Biochemist: This site on HsaB, the reductase subunit of an alphaproteobacterial flavin-dependent monooxygenase, mixes greasy side chains with charges of both signs. How does a small helical binder satisfy both?

The target: MTEKQFTPTPDQSTAFREALGCFGTGVTVITTNTDQGPRAITVNSFASVSLDPPLVLWCLAKDSNRFDDFNTSRHYSIHVMGQDQQEQALRFARDGKDFSHAEWAHDPARRPQLSGCLARFDCQVHAQHDAGDHLIIVGEVQKVMYRTGKGLIFKRGQFGGFADLI

The starting binder: NADEERFLRMILDAFVEYLRSQDPRSPEARAEAGAKFEKQIGIFERVGVSQAFIEEFRRAYEAWLASA

Here is the predicted structure of the unmutated complex.
């Protein structure tokens, strides 16, 4: 068993991504409304921030072709994808304008809300922070939905599910 | 696009790493690798992933087979 050590310079970006991939995450689809219609983006950077006030965060890549859609949004929904929703997560990663594969509706604040997800956090933007090649978006959670079931996991470049230790 | 590329690049890199851990002369390894390859290609095709990326994924698998 051999450890790897390196300085994360640009020529080591593959190794850095591999190291980051050791940290298993859920997968989220984040939605917002625009004058041009609903938009979605698939990310795995979701994290909790605070219980009081109820805050969460995610990171928006500055080179995303959806940057302006989400950078200027005031309201959005974060959907924690269920174990059987890998294809839907990838479809939104590929095309954030194509909602034809999803069942969804607007809430009163015009957030597009997807059906069938494990959890949903309906957010208003609380703060945004410049963070290198990403923008950290902190949201105050206004409403929550969740259900029982298993979430979609992404770890070491693979979609999978959670398995109990026992 | 960058949003799609993030996930797809990680998936390809993970598959290449998986193949490097397997003996392409082993019938069991070939069967397992083949099943993983076909499953992933099916997902890419259903989702509409670019043919250029699908061919990159396929070339990695075929190079591994040829290395036996």

Structural biologist: We can ask edit by edit, comparing each design with the best so far, the working design. All structures and binding effects here are computed, not measured.

Biochemist: How would the binder fare with D3H?

Structural biologist: Likely on par. Asp3 hydrogen-bonds to target Ser64 and pairs with Arg66, whereas histidine only grazes Asn65. The binder shifts and its Glu5 takes up contact with Ser64 and Arg66, perhaps compensating. Asp3 stays.

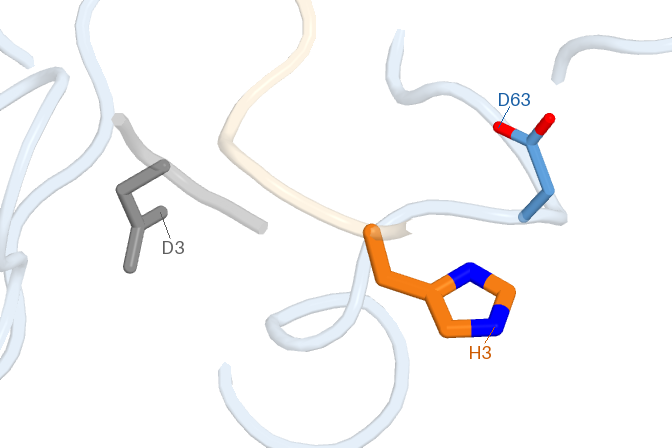
D3H near target Asp63, with the old binder laid onto the new pose: old side chain gray, new orange, target residues blue. Throughout, dashed lines are the polar contacts of just the one model drawn; a bond that most other predictions lack is treated as absent in the text.

Biochemist: Which binds more tightly, R46Y or the working design?

Structural biologist: The working design, by prediction. Arg46, on helix 2, forms a salt bridge with target Glu87. Tyrosine lacks the charge, a plausible cause, though the variant cannot be placed reliably.

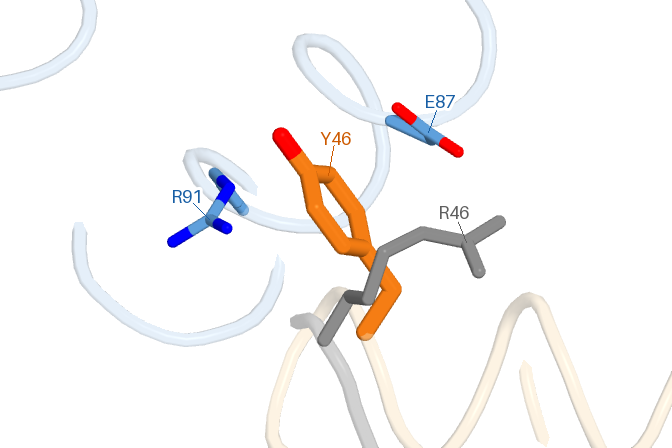
R46Y with target Glu87 and Arg91.

Biochemist: Would binding suffer with V47H?

Structural biologist: No, predicted binding improves greatly. Histidine keeps valine's contacts with target Glu87, Leu90 and Arg91, adding a hydrogen bond to Glu87 and a backbone one to Arg94. The pose also shifts, bringing binder Phe7 against target Val27 and Ala89, so the gain may not be purely local. This becomes the working design.

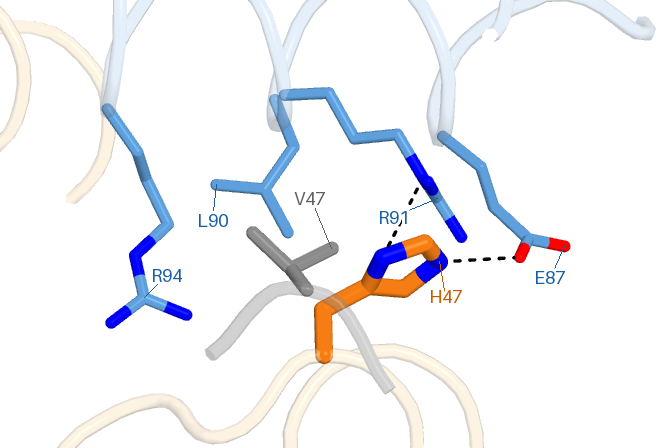
V47H with target Glu87, Leu90, Arg91 and Arg94.

Biochemist: How does D3E/M10L/R20E compare?

Structural biologist: Likely far worse, with no dependable pose. On helix 1, Asp3 pairs with target Arg66, Met10 lies against Asn44 and Phe154, and Arg20 pairs with Glu18. Reversing that last charge could cause repulsion, but the edits are not separable.

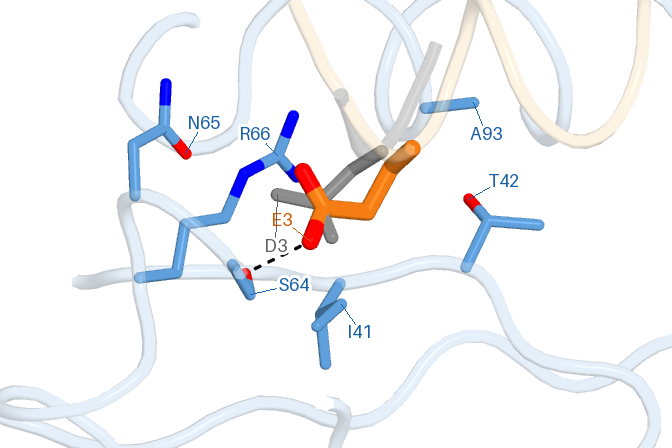
D3E with target Ile41, Ser64 and Arg66.

Biochemist: Is E4D/E17D/S21V tighter than the working design?

Structural biologist: The working design is predicted to be far tighter. Its Glu4 and Glu17 form salt bridges with target Arg94 and Arg156, while Ser21 skims Gly157. Shorter aspartates might not reach, but the variant's placement is too uncertain to tell.

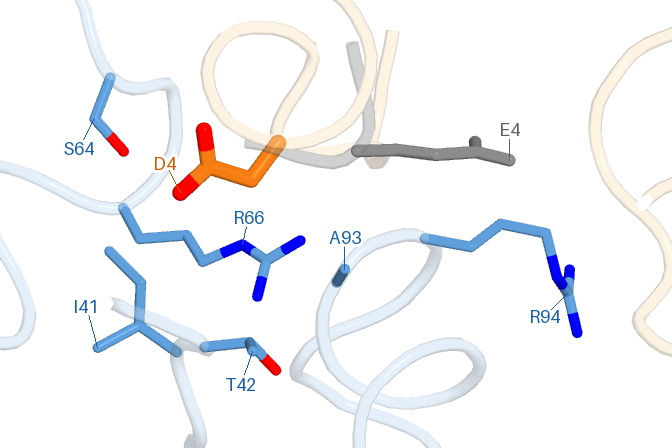
E4D with target Arg66, Ala93 and Arg94.

Biochemist: Does K36Q cost anything?

Structural biologist: No, predicted binding holds steady. Lys36 rests on target Phe159 and hydrogen-bonds to its backbone; glutamine only brushes it. That bond seems dispensable, though with no gain Lys36 stays.

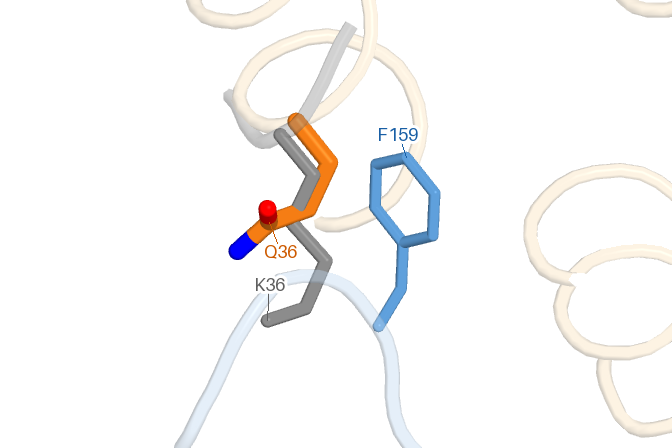
K36Q with target Phe159.

Biochemist: How would I41M fare?

Structural biologist: Likely the same. Neither side chain at this helix 2 position keeps contact with the target, and the edit is not kept.

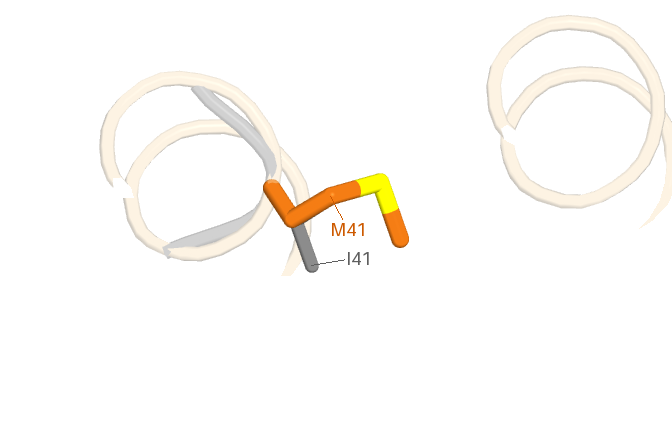
I41M, with no target residue close enough to draw.

Biochemist: Which is tighter, H47V/Q51E/R58K or the working design?

Structural biologist: The working design, by a wide predicted margin. Valine gives up the hydrogen bonds to target Glu87 and Arg94, and binder Phe7 leaves target Val27, Ala89 and Leu90. The helix 3 edits have no lasting target contact before or after, but that does not clear them.

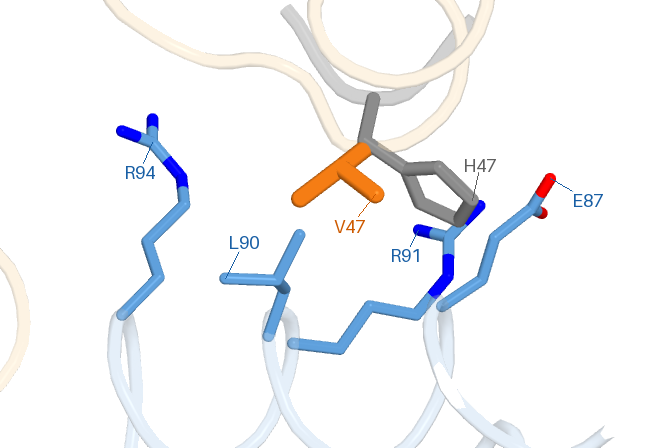
H47V with target Glu87, Leu90, Arg91 and Arg94.

Biochemist: Would V49I hurt?

Structural biologist: No, binding is expected to hold. The larger loop residue settles against target Leu90 and Arg94, which valine only skims, yet the extra contact brings no clear gain. Val49 stays.

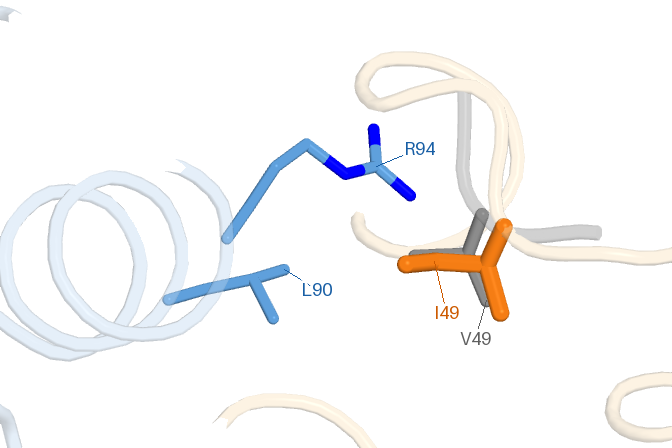
V49I with target Leu90 and Arg94.

Biochemist: How does D13K/A14I/V49A do?

Structural biologist: Likely much worse. Lys13 abandons aspartate's salt bridge with target Arg17 and lies against Glu18, which loses its pairing with binder Arg20. Ile14 adds contact with target Lys155, and Ala49 falls out of reach. Disrupted charge pairing may contribute, but no edit is isolated.

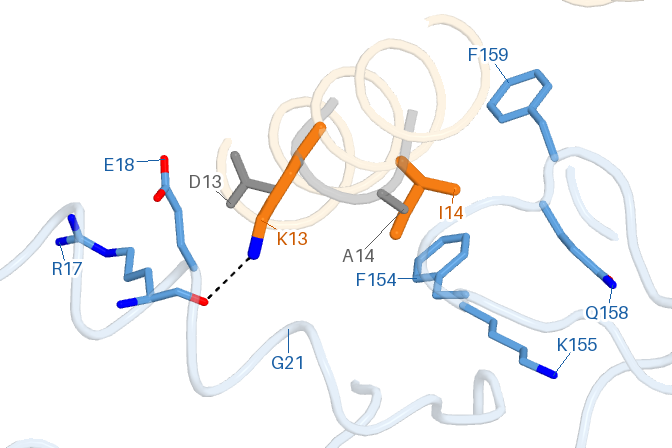
A14I and D13K with target Arg17, Glu18, Phe154, Lys155 and Phe159.

Biochemist: And F44L/H47W/F57M against the working design?

Structural biologist: The working design is predicted to bind far better, and the variant finds no convincing pose. Phe44 grazes target Leu90, His47 bonds to Glu87, and Phe57 touches Phe159. Tryptophan might crowd the site, or replacing the phenylalanines might loosen the binder's core.

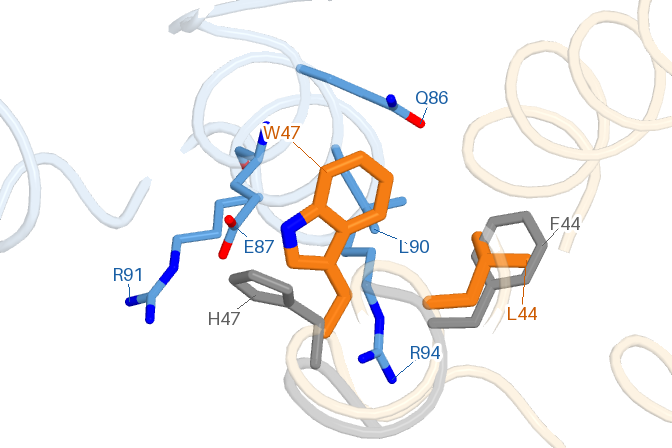
H47W and F44L laid onto the earlier design's pose, with target Glu87, Leu90 and Arg91.

Biochemist: Would binding suffer with F7E?

Structural biologist: Yes, severely, in the prediction, and the pose becomes uncertain. Phe7 nestles among target Val27, Thr42, Ala89, Leu90 and Ala93. A carboxylate in that largely nonpolar pocket would presumably shed water without finding a countercharge.

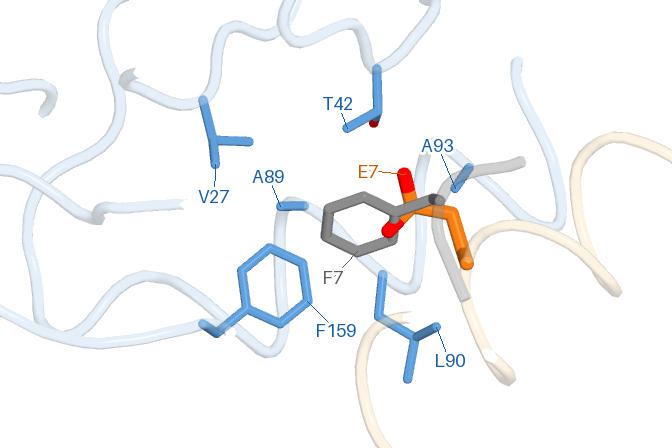
F7E with target Val27, Thr42, Ala89, Leu90 and Ala93.

Biochemist: How would N1S/S21M/I43Y fare?

Structural biologist: Likely far worse, without a trustworthy pose. Asn1 and Ser21 only skim target Asn65 and Gly157, while Ile43 leans on Glu87. Added bulk could interfere, but these contacts do not explain so large a drop.

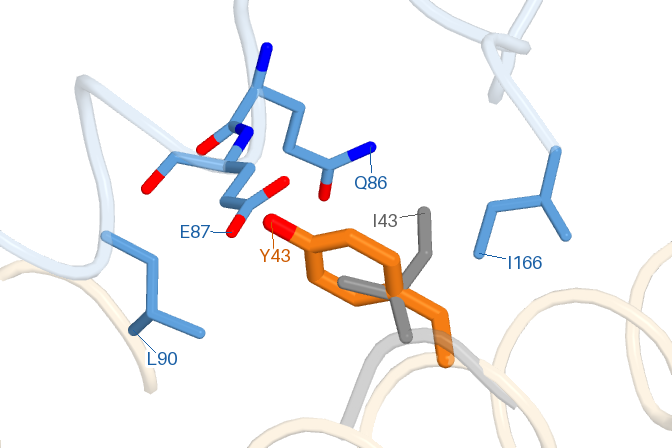
I43Y with target Gln86, Glu87 and Leu90.

Biochemist: Which binds better, R9Y or the working design?

Structural biologist: Neither; the predictions look equivalent. Arg9 touches target Arg17 despite their like charges, and tyrosine touches nothing consistently. Relieved repulsion may offset lost contact, including binder Phe57's with target Phe159. Arg9 stays.

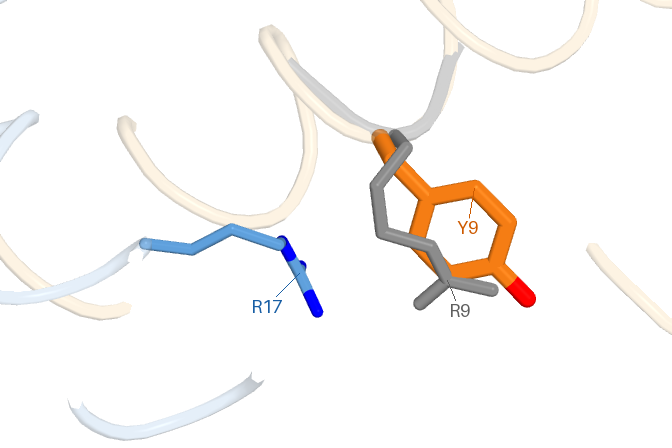
R9Y with target Arg17.

Biochemist: Does F7I weaken binding?

Structural biologist: Yes, it is predicted to. Isoleucine keeps target Thr42 and Ala93 and picks up Val43, but misses Val27, Ala89 and Leu90. The drop is milder than with glutamate, suggesting that nonpolar character helps but the pocket also favors the ring's size and shape.

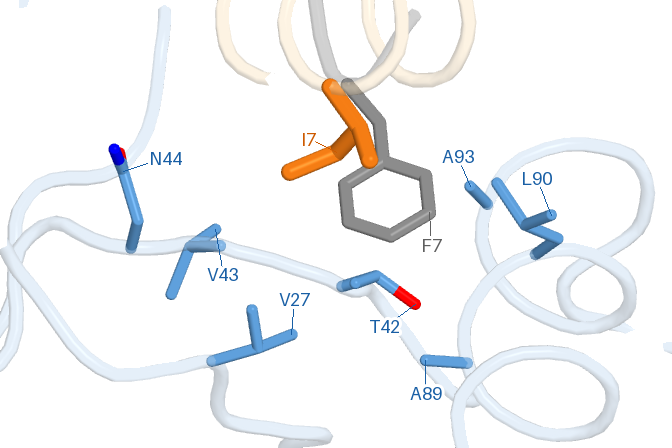
F7I with target Val27, Thr42, Val43, Ala89, Leu90 and Ala93.

Biochemist: How does D13G/Y18L/Q40S compare?

Structural biologist: Likely worse. Gly13 loses the salt bridge to target Arg17, Leu18 gives up tyrosine's contact with Phe159, and Ser40 loses glutamine's hydrogen bond to Gln86. Glycine may also weaken helix 1. Any of these could matter.

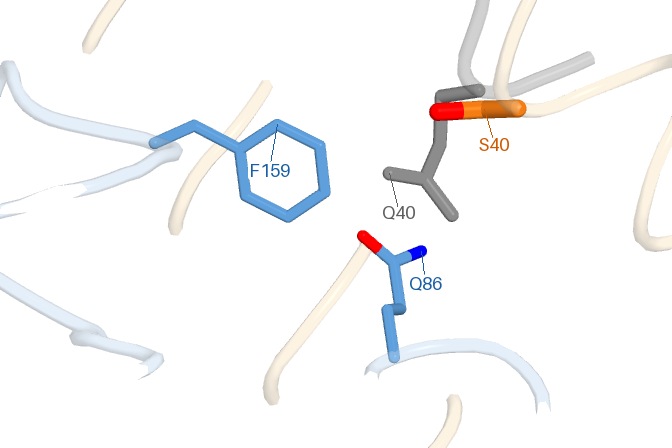
Q40S with target Gln86 and Phe159.

Biochemist: Is E4G/F15K/R20I or the working design tighter?

Structural biologist: The working design, by far, as modelled; the variant has no reliable placement. The edits remove the charges that pair with target Arg94 and Glu18, and put a charge where Phe15 meets target Phe159. Their shares are unknown.

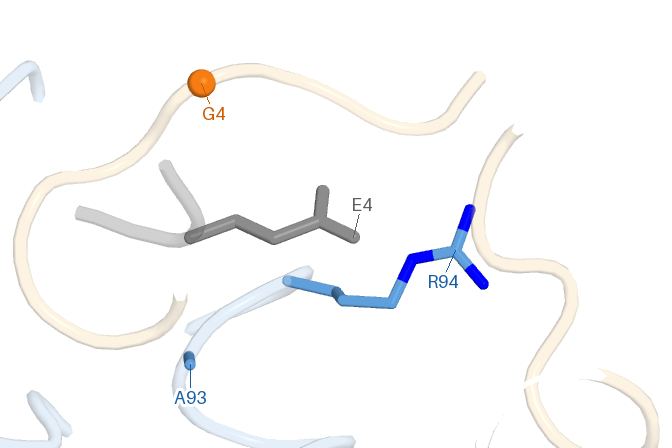
E4G laid onto the earlier design's pose, with target Ala93 and Arg94.

Biochemist: Would R20K/Q40I/F44L hurt?

Structural biologist: Yes, predicted binding suffers. Lys20 preserves the salt bridge to target Glu18, and Leu44 grazes Leu90 as phenylalanine does. Ile40 loses glutamine's hold on target Gln86 and Phe159, and binder Lys36 leaves Phe159 too. That makes Q40I a suspect, though unproven.

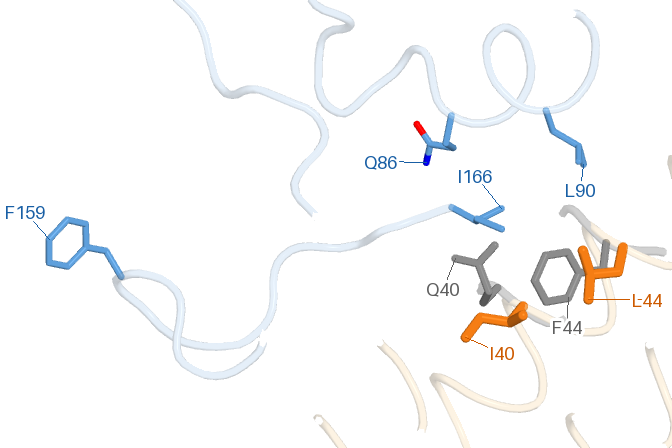
Q40I and F44L with target Gln86, Leu90 and Phe159.

Biochemist: How would K36Q/H47V/I54K fare?

Structural biologist: Likely better, and it becomes the working design. Gln36 only brushes target Phe159, Val47 gives up histidine's hydrogen bonds, and position 54 stays off the target. Elsewhere, binder Leu8 and Phe44 close onto target Leu90, and Arg46 gains a backbone hydrogen bond to Arg91. That may help, but the edited residues' own contacts do not explain the gain. K36Q alone is neutral and H47V also appears in a far worse design, so context seems to matter.

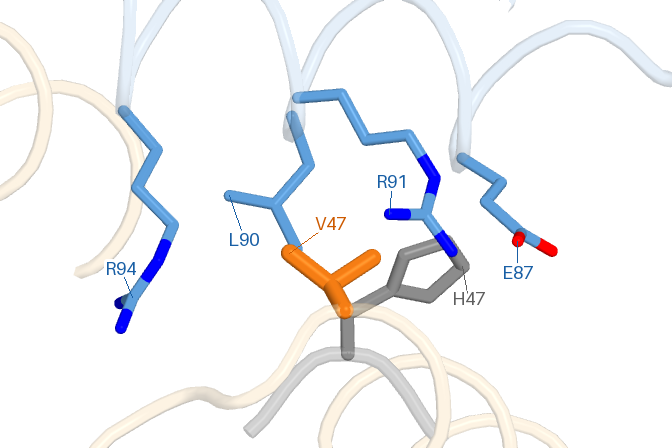
H47V with target Glu87, Leu90, Arg91 and Arg94.

Biochemist: Which design is best overall?

Structural biologist: That one. With Val47 restored, it differs from the start only by K36Q/I54K, yet is predicted to bind far better, with a confidently modelled interface.

Its sequence: NADEERFLRMILDAFVEYLRSQDPRSPEARAEAGAQFEKQIGIFERVGVSQAFKEEFRRAYEAWLASA

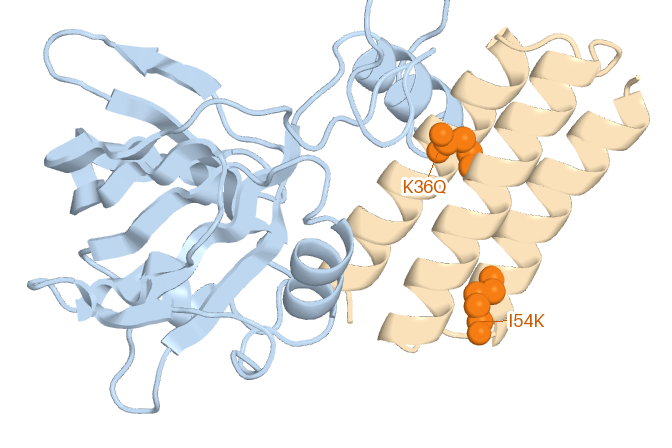
The final complex, target pale blue and binder pale orange, with side chains that differ from the start as orange spheres.

Biochemist: What does this target want from a binder?

Structural biologist: The predictions favor a nonpolar center ringed by matched charges. Single edits support an aromatic Phe7 in the pocket by target Val27, Ala89 and Leu90, and a positive Arg46 facing target Glu87. Position 47 can take histidine or valine against target Leu90, depending on the other edits.

The remaining evidence comes from contacts and combined edits. Binder Met10, Ile11, Ala14, Phe15 and Tyr18 cover the patch formed by target Phe154 and Phe159, and binder Gln40 hydrogen-bonds to target Gln86. Acids at binder positions 4, 13 and 17 meet target Arg94, Arg17 and Arg156, while a base at 20 meets Glu18. Binder positions 3, 9, 36, 41 and 49 tolerate the single edits tried. The predictions argue against charging or shrinking position 7, putting tyrosine at 46, or disturbing several of these surrounding contacts at once.